Side-chain swaps in a nanobody against a bacterial calcium binding protein

The target is a bacterial calcium binding protein: MTPPNRAALAALVAEATVDCYNDSECVTGFYTMLDEHLVLPFQTFVSGTEVTVSGIDLTAEECIAVICVRGQWRQRIPILDLPLPTPPPAGAQWVEAYRHWLR

The starting binder is a nanobody (VHH): EVQLLESGGGLVQPGGSLRLSCAASGFTFEFRHMSWVRQAPGKGPEWVSGITPFDGTTYYADSVKGRFTISRDNSKNTLYLQMNSLRAEDTAVYYCAKYLWRGHRLSPAYRGQGTLVTVSS

Computed backbone of the complex, before any changes:
Amino acid sequence: MTPPNRAALAALVAEATVDCYNDSECVTGFYTMLDEHLVLPFQTFVSGTEVTVSGIDLTAEECIAVICVRGQWRQRIPILDLPLPTPPPAGAQWVEAYRHWLR
Amino acid sequence: EVQLLESGGGLVQPGGSLRLSCAASGFTFEFRHMSWVRQAPGKGPEWVSGITPFDGTTYYADSVKGRFTISRDNSKNTLYLQMNSLRAEDTAVYYCAKYLWRGHRLSPAYRGQGTLVTVSS
Repeated sequence: MTPPNRAALAALVAEATVDCYNDSECVTGFYTMLDEHLVLPFQTFVSGTEVTVSGIDLTAEECIAVICVRGQWRQRIPILDLPLPTPPPAGAQWVEAYRHWLR
Repeated sequence: EVQLLESGGGLVQPGGSLRLSCAASGFTFEFRHMSWVRQAPGKGPEWVSGITPFDGTTYYADSVKGRFTISRDNSKNTLYLQMNSLRAEDTAVYYCAKYLWRGHRLSPAYRGQGTLVTVSS
């Protein structure tokens, strides 16, 4: 899979932020696209430990985060800090669009 | 297929209480943000309350703070809204909603069919 080019990312950003009037609404827009389209669960490695990414959350600080589980252990990690596996899960283009928008 | 079914609405006098329930299926309920949204006759939808999946943090619109309590039971895939000290302006169809955070349009794909709450003398 080739990464999305700049025009493709701009189109995803435009779709996620339709009818948004401030940054808070835009973050909620990206959260909605990620929650709908990012295929869960998937496996990845965080600091050498395999975890299952099982959910997605929007924190009180308006940070889009994923819920990582391993056995009874659970942690919420900002989605932009999550190492994506190779190949990435379906819907990962929305992570890249969110990253692009924040730059 | 995502299914959300609200229940518990009815006619109640001002100052009364109701408890709404929402049965959820077709998605991993315990890992998803859930909300209550209401729509009064002739008005647009109004976000009422939300609950996060990770730690169960709850949020409320100013109009309902102190009177309404959202909760969830992940073992039963059920979302609740306890409504106390009801007022006439609380009259609305109440919807259980998946994904919805305040400021986003409510669509049928993200909500149930609703349950009517009428607060009247």

Numbering runs sequentially along each chain and follows no antibody scheme. All the structures and binding effects here are computed, and none has been measured.

The site combines a helical surface with neighboring strands. At the start, the binder's Phe31 in CDR1 and Pro53 and Phe54 in CDR2 cover the strands around target Ile67. On the helical side, binder Arg32 forms a salt bridge with target Asp35, while CDR3 reaches target Thr28, Asp35 and Glu36. Each round is compared with the baseline, meaning the best design so far.

Round 1. The swap is threonine 52 to serine in CDR2, where the threonine only grazes target Asp57 and Leu58. The mutant is predicted to bind more tightly than the starting design, and it becomes the baseline. Ser52 hydrogen bonds to target Asp57 and Arg76, and binder Leu100 gains contact with target Leu58. Removing the methyl group probably lets the hydroxyl settle closer to these charged partners.

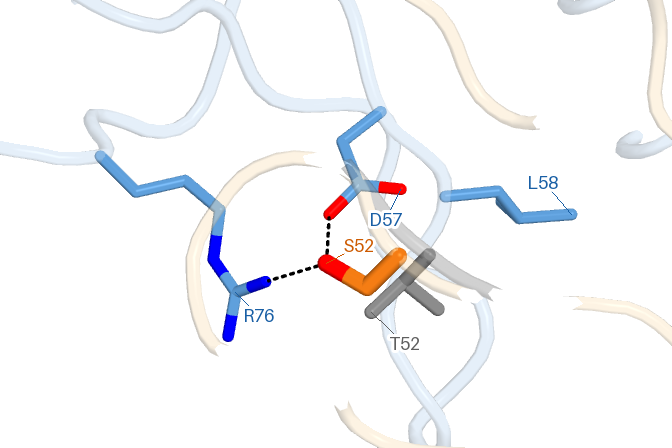
Threonine 52 to serine near target Asp57, Leu58 and Arg76, with the old side chain gray, the new one orange and target residues blue. Each close-up shows one of several predicted models, with close polar atoms joined by dashes; the text counts only contacts that most of the models share.

Round 2. Here the swap is histidine 104 to glycine, at a CDR3 position with no lasting target contact in this baseline. In silico, affinity should be about the same, so the histidine stays. Glycine finds no partner either, which suggests that the side chain contributes little in this pose.

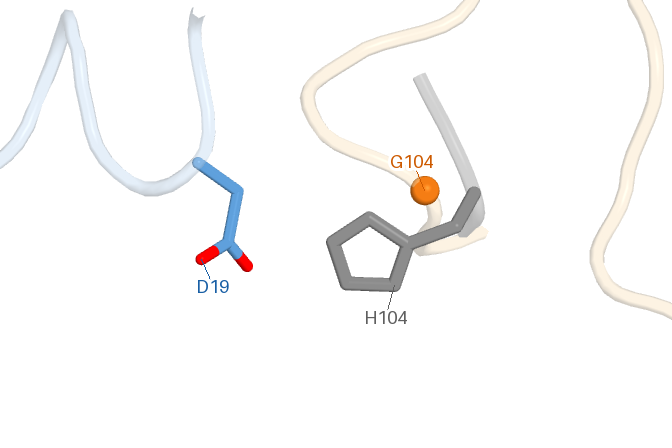
Histidine 104 to glycine, shown with target Asp19.

Round 3. Tyrosine 99 to lysine replaces a CDR3 ring that brushes target Asp35. The predicted verdict is an impaired binder, and the swap is dropped. Lys99 lies against target Thr32 and forms no salt bridge with the nearby acids. It may pay the cost of bringing a charge into the interface without pairing it.

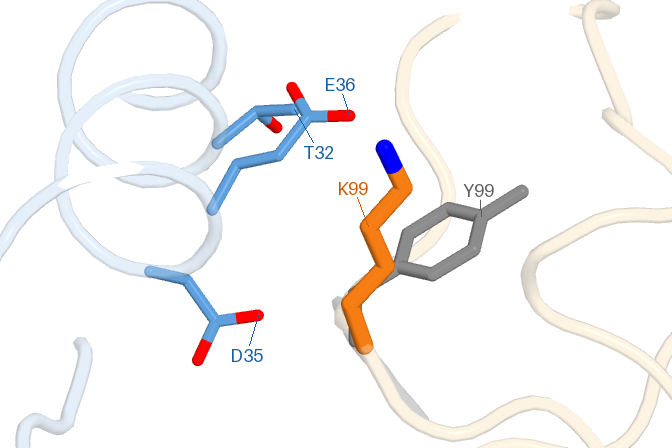
Tyrosine 99 to lysine beside target Thr32, Asp35 and Glu36.

Round 4. Arginine 32 to histidine changes a CDR1 residue that holds target Asp35 through a salt bridge and a hydrogen bond to its backbone. With this swap, binding is expected to weaken, so the arginine remains. His32 still hydrogen bonds to target Asp35, but the salt bridge is gone. A shorter, mostly neutral side chain seems a poor substitute for arginine's reach and charge.

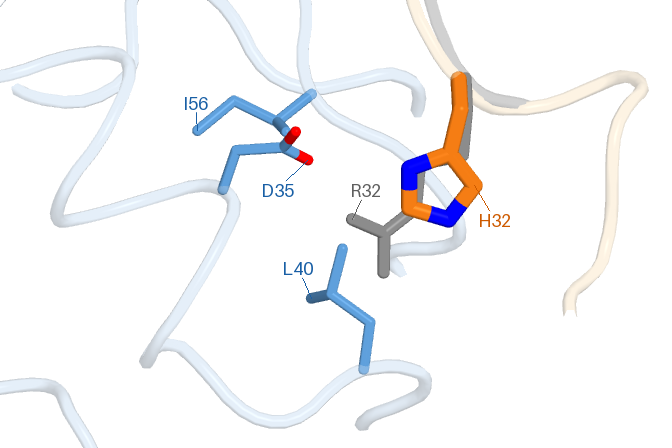
Arginine 32 to histidine, with target Asp35, Leu40 and Ile56.

Round 5. In CDR3, arginine 105 to glycine removes a side chain in glancing contact with target Val18. The mutant is predicted to bind about as well as the baseline and is not carried forward. Gly105 makes no stable contact, while binder Tyr59 picks up target Thr59 and binder Trp101 picks up target Thr32. Either these changes matter little or they offset one another.

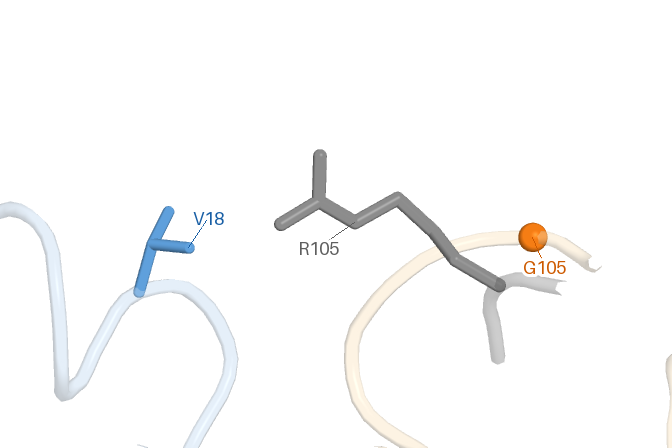
Arginine 105 to glycine near target Val18.

Round 6. Aspartate 55 to glycine in CDR2 comes together with histidine 104 to arginine in CDR3. The aspartate forms a salt bridge with target Arg76, and the histidine has no steady partner. Computed affinity falls sharply, and neither swap is kept. The variant cannot be placed reliably on the target, so there are no new contacts to read. Losing the salt bridge is a plausible cause, but this round cannot separate the swaps.

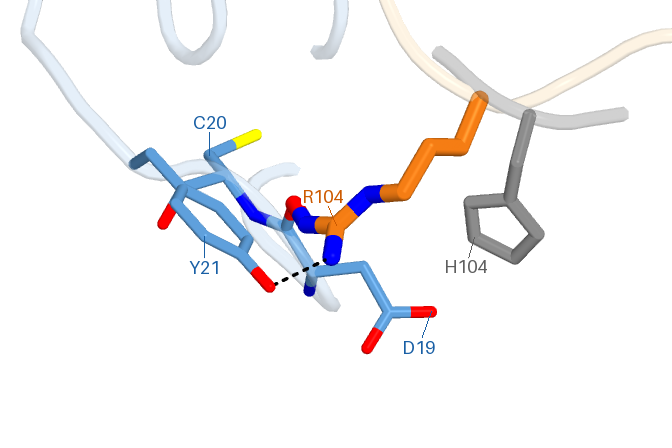
The histidine 104 to arginine swap, with target Asp19, Cys20 and Tyr21.

Round 7. This round pairs tyrosine 99 to glutamine with tryptophan 101 to leucine, both in CDR3. In the baseline, the tyrosine skims target Asp35 and the tryptophan has no consistent contact. The prediction is an improved binder, and both swaps enter the baseline. Gln99 lightly touches target Thr32, Asp35 and Glu36, and Leu101 does the same with target Thr28 and Thr32. Such faint contacts hardly explain the gain. Shedding bulky rings may help the loop settle against the helix, though neither swap can be credited alone.

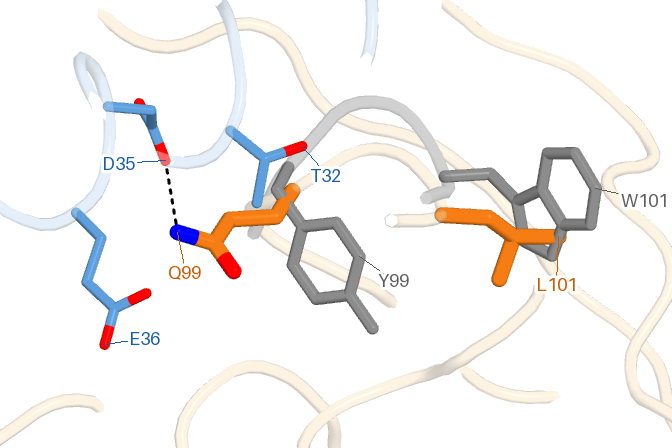
Tyrosine 99 to glutamine and tryptophan 101 to leucine, with target Thr32, Asp35 and Glu36.

Round 8. Leucine 100 to phenylalanine alters a CDR3 residue nestled against target Thr28, Tyr31 and Leu58. With the swap in place, modelled binding strengthens, and this becomes the baseline. Phe100 keeps the same neighbors, and its larger, flat ring probably fills the space among them better. Packing also appears elsewhere, with binder Arg32, Lys98 and Arg102 meeting target Ile56, Asp35 and Val18, respectively.

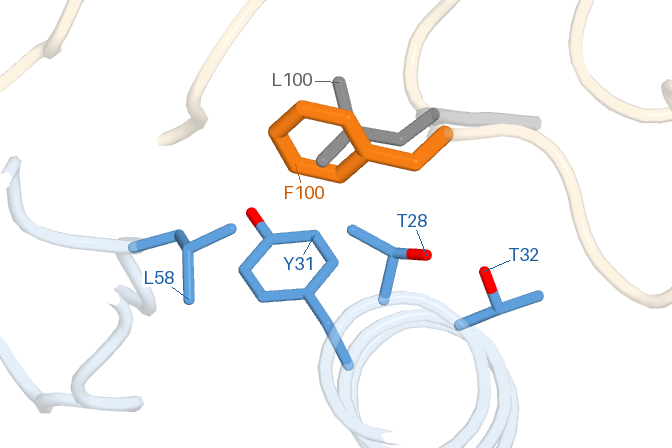
Leucine 100 to phenylalanine among target Thr28, Tyr31, Thr32 and Leu58.

Round 9. The swap is histidine 33 to tyrosine in CDR1, where the histidine now hydrogen bonds to target Asp57. The mutant is predicted to bind far less tightly than the baseline and is set aside. Tyr33 leans on target Tyr31 instead of making that bond. Binder Ser52 also loses its bond to target Arg76, and binder Tyr59 and Lys98 lose packing against target Thr59 and Asp35. The larger ring likely disturbs the fit well beyond its own position.

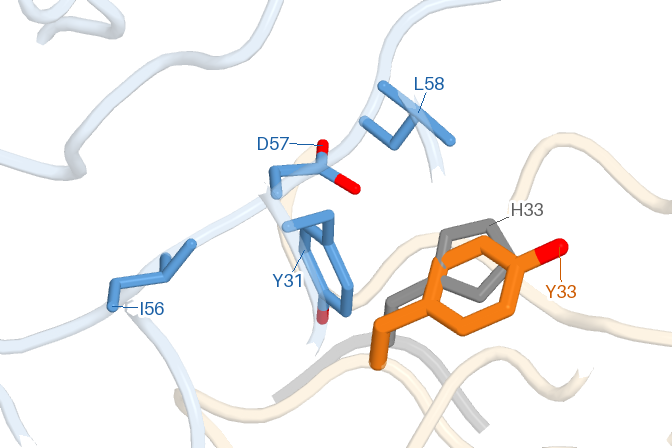
Histidine 33 to tyrosine, with target Tyr31, Ile56, Asp57 and Leu58.

Round 10. Glutamine 99 to glycine strips down a CDR3 residue that now rests on target Thr32 and Asp35, hydrogen bonding to the threonine's backbone and to the aspartate. In silico, affinity should hardly change, and the glutamine stays. Gly99 only grazes target Tyr31 and Asp35, and the binder loses the same Ser52, Tyr59 and Lys98 contacts as in round 9. However, binder Lys98 gains a hydrogen bond to the backbone of target Asp35, and the backbone of binder Phe100 gains one to target Tyr31. These bonds may compensate for the missing side chain.

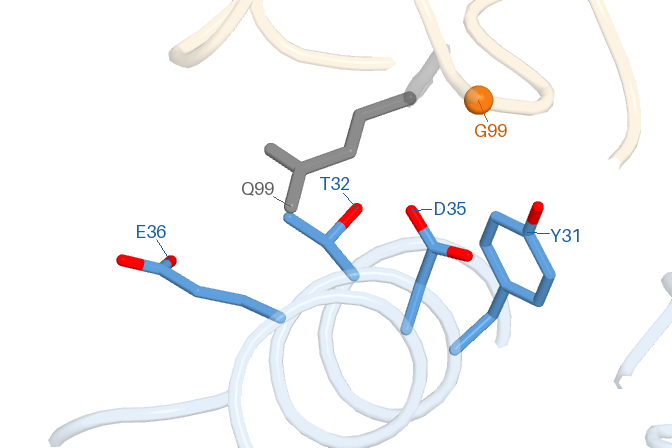
Glutamine 99 to glycine beside target Tyr31, Thr32, Asp35 and Glu36.

Round 11. Glycine 103 to phenylalanine adds a ring where CDR3 passes lightly over target Val18 and Asp19. The computed verdict is a severely impaired binder, so the glycine is retained. Phe103 sits against target Glu25. Meanwhile, the backbone hydrogen bond between binder Phe31 and target Ile56 disappears, as does the packing of binder Arg32 and Tyr59 against target Ile56 and Thr59. Losses in the other loops suggest that the added bulk, or reduced backbone freedom, shifts the whole binder.

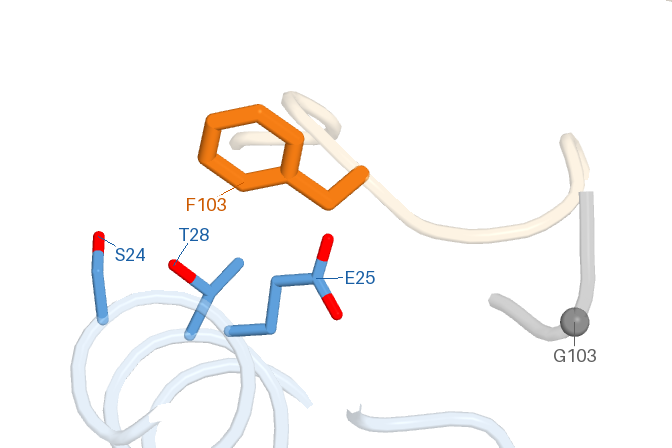
Glycine 103 to phenylalanine near target Ser24, Glu25 and Thr28, with the old binder laid onto the new pose.

Round 12. Phenylalanine 100 to leucine is combined with histidine 104 to arginine. The phenylalanine contacts target Thr28, Tyr31 and Leu58. In this baseline, the histidine lies against target Asp19 and Tyr21 and hydrogen bonds to target Glu25 and the Asp19 backbone. When both swaps are applied, binding is predicted to weaken, and the baseline stands. Leu100 keeps the same partners, while Arg104 touches target Tyr21 and forms a salt bridge with Glu25. Binder Lys98 and Arg102 lose some packing, and binder Gln99 loses its bond to target Asp35. Round 8 points to the leucine as a likely cause, leaving the arginine's own effect uncertain.

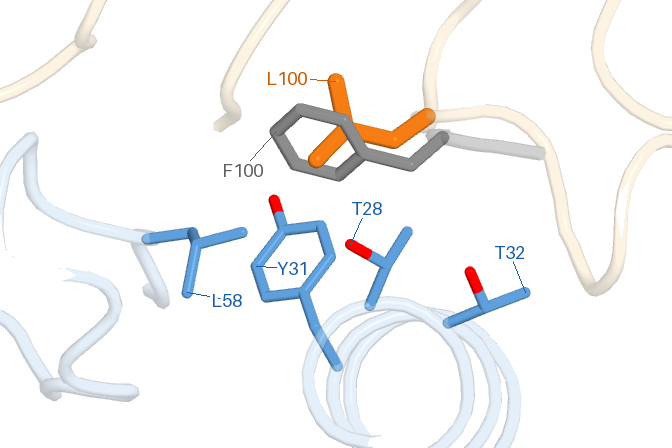
The phenylalanine 100 to leucine swap, with target Thr28, Tyr31, Thr32 and Leu58.

Round 13. Aspartate 55 to glutamine changes the CDR2 residue that forms a salt bridge with target Arg76. The mutant is expected to bind much more weakly than the baseline and is discarded. No trustworthy bound arrangement emerges. Glutamine is polar but longer and uncharged, so this result, like round 6, suggests that the pose depends on a negative charge facing the target's arginine.

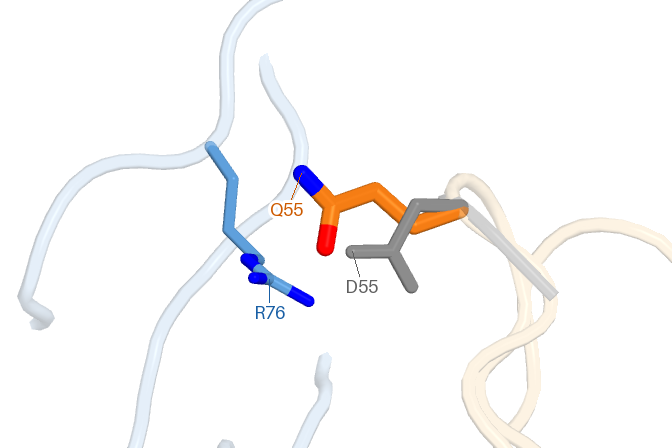
Aspartate 55 to glutamine beside target Arg76, with the variant laid onto the earlier design's pose.

Round 14. Histidine 33 to tyrosine now accompanies histidine 104 to arginine. Binder His33 hydrogen bonds to target Asp57, and binder His104 engages target Asp19, Tyr21 and Glu25. In silico, the pair should lower affinity greatly, so both histidines stay. Tyr33 only skims target Tyr31, Ile56, Asp57 and Leu58, while Arg104 again meets target Tyr21 and pairs with Glu25. Binder Gln99 gains a bond to target Thr32, but binder Lys98 and Arg102 lose packing. Given round 9, the tyrosine is probably enough to account for the drop.

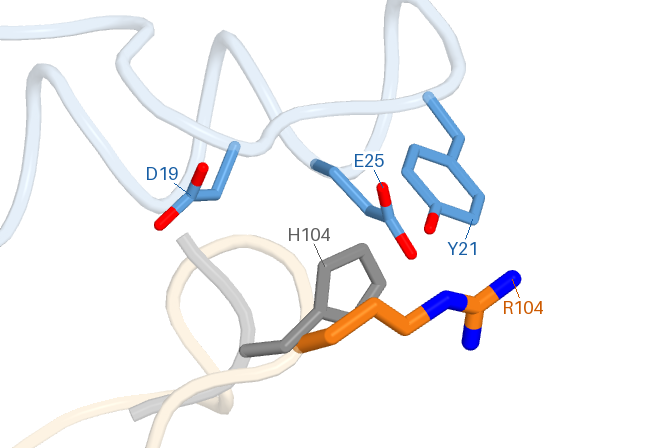
The histidine 104 to arginine swap, with target Asp19, Tyr21 and Glu25.

Round 15. Serine 52 to asparagine replaces the CDR2 residue that hydrogen bonds to target Asp57 and Arg76. The prediction is a greatly impaired binder, and the serine is kept. The variant's placement is too uncertain to assign contacts. Since serine also outranks threonine, the likely explanation is a cramped polar site with little room beyond a hydroxyl.

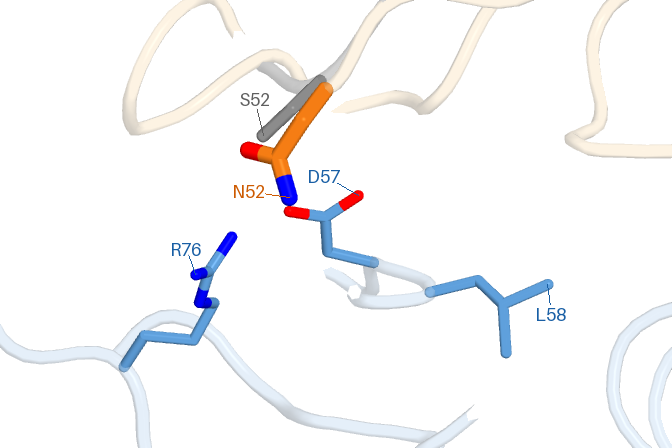
Serine 52 to asparagine near target Asp57, Leu58 and Arg76, with the variant laid onto the earlier design's pose.

Round 16. The swaps are histidine 33 to arginine in CDR1 and proline 53 to leucine in CDR2. The histidine hydrogen bonds to target Asp57, and the proline rests against target Asp57 and Ile67. With both applied, modelled binding weakens drastically, and the baseline is unchanged. There is no dependable pose to inspect. Arginine may be too long despite its complementary charge, or the loop may need proline's rigidity, but the effects cannot be told apart.

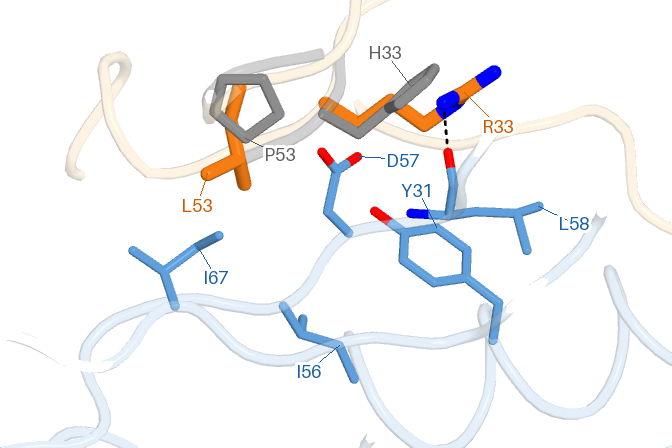
Histidine 33 to arginine and proline 53 to leucine, with target Tyr31, Ile56, Asp57, Leu58 and Ile67.

The best design overall comes from round 8. It carries Ser52, Gln99, Phe100 and Leu101, has a confidently modelled interface, and is predicted to bind far better than the start.

Its sequence is: EVQLLESGGGLVQPGGSLRLSCAASGFTFEFRHMSWVRQAPGKGPEWVSGISPFDGTTYYADSVKGRFTISRDNSKNTLYLQMNSLRAEDTAVYYCAKQFLRGHRLSPAYRGQGTLVTVSS

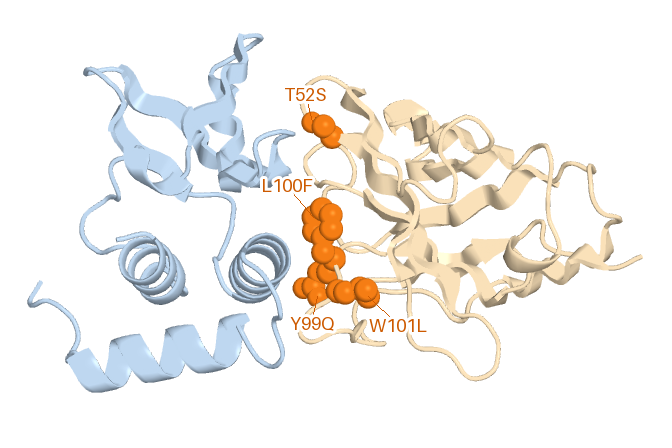
The whole final complex, with the target pale blue, the binder pale orange and the side chains that differ from the start as orange spheres.

Against this target, the predictions favor a closely fitted polar group around target Asp57 and Arg76, made of the binder's histidine at 33, a small serine at 52 and an acidic aspartate at 55. Every variant that enlarges His33 or Ser52 to tyrosine, arginine or asparagine, or removes the charge at 55, fares far worse. Beside this group, binder Phe31, Pro53 and Phe54 supply nonpolar cover for target Ile67, although none is varied alone.

On the helical side, the predictions favor arginine at binder position 32 to pair with target Asp35, and phenylalanine at 100 against target Thr28, Tyr31 and Leu58. Binder Gln99 and Leu101 are jointly preferred to tyrosine and tryptophan, and position 99 also tolerates glycine. Binder Lys98, Arg102, His104 and Arg105 extend the interface over a largely acidic surface, though the last two appear dispensable in the earlier baseline where glycine is tried. Within CDR3, the predictions argue against a bulky ring in place of Gly103, and against a lysine at 99 that finds no acid to pair with.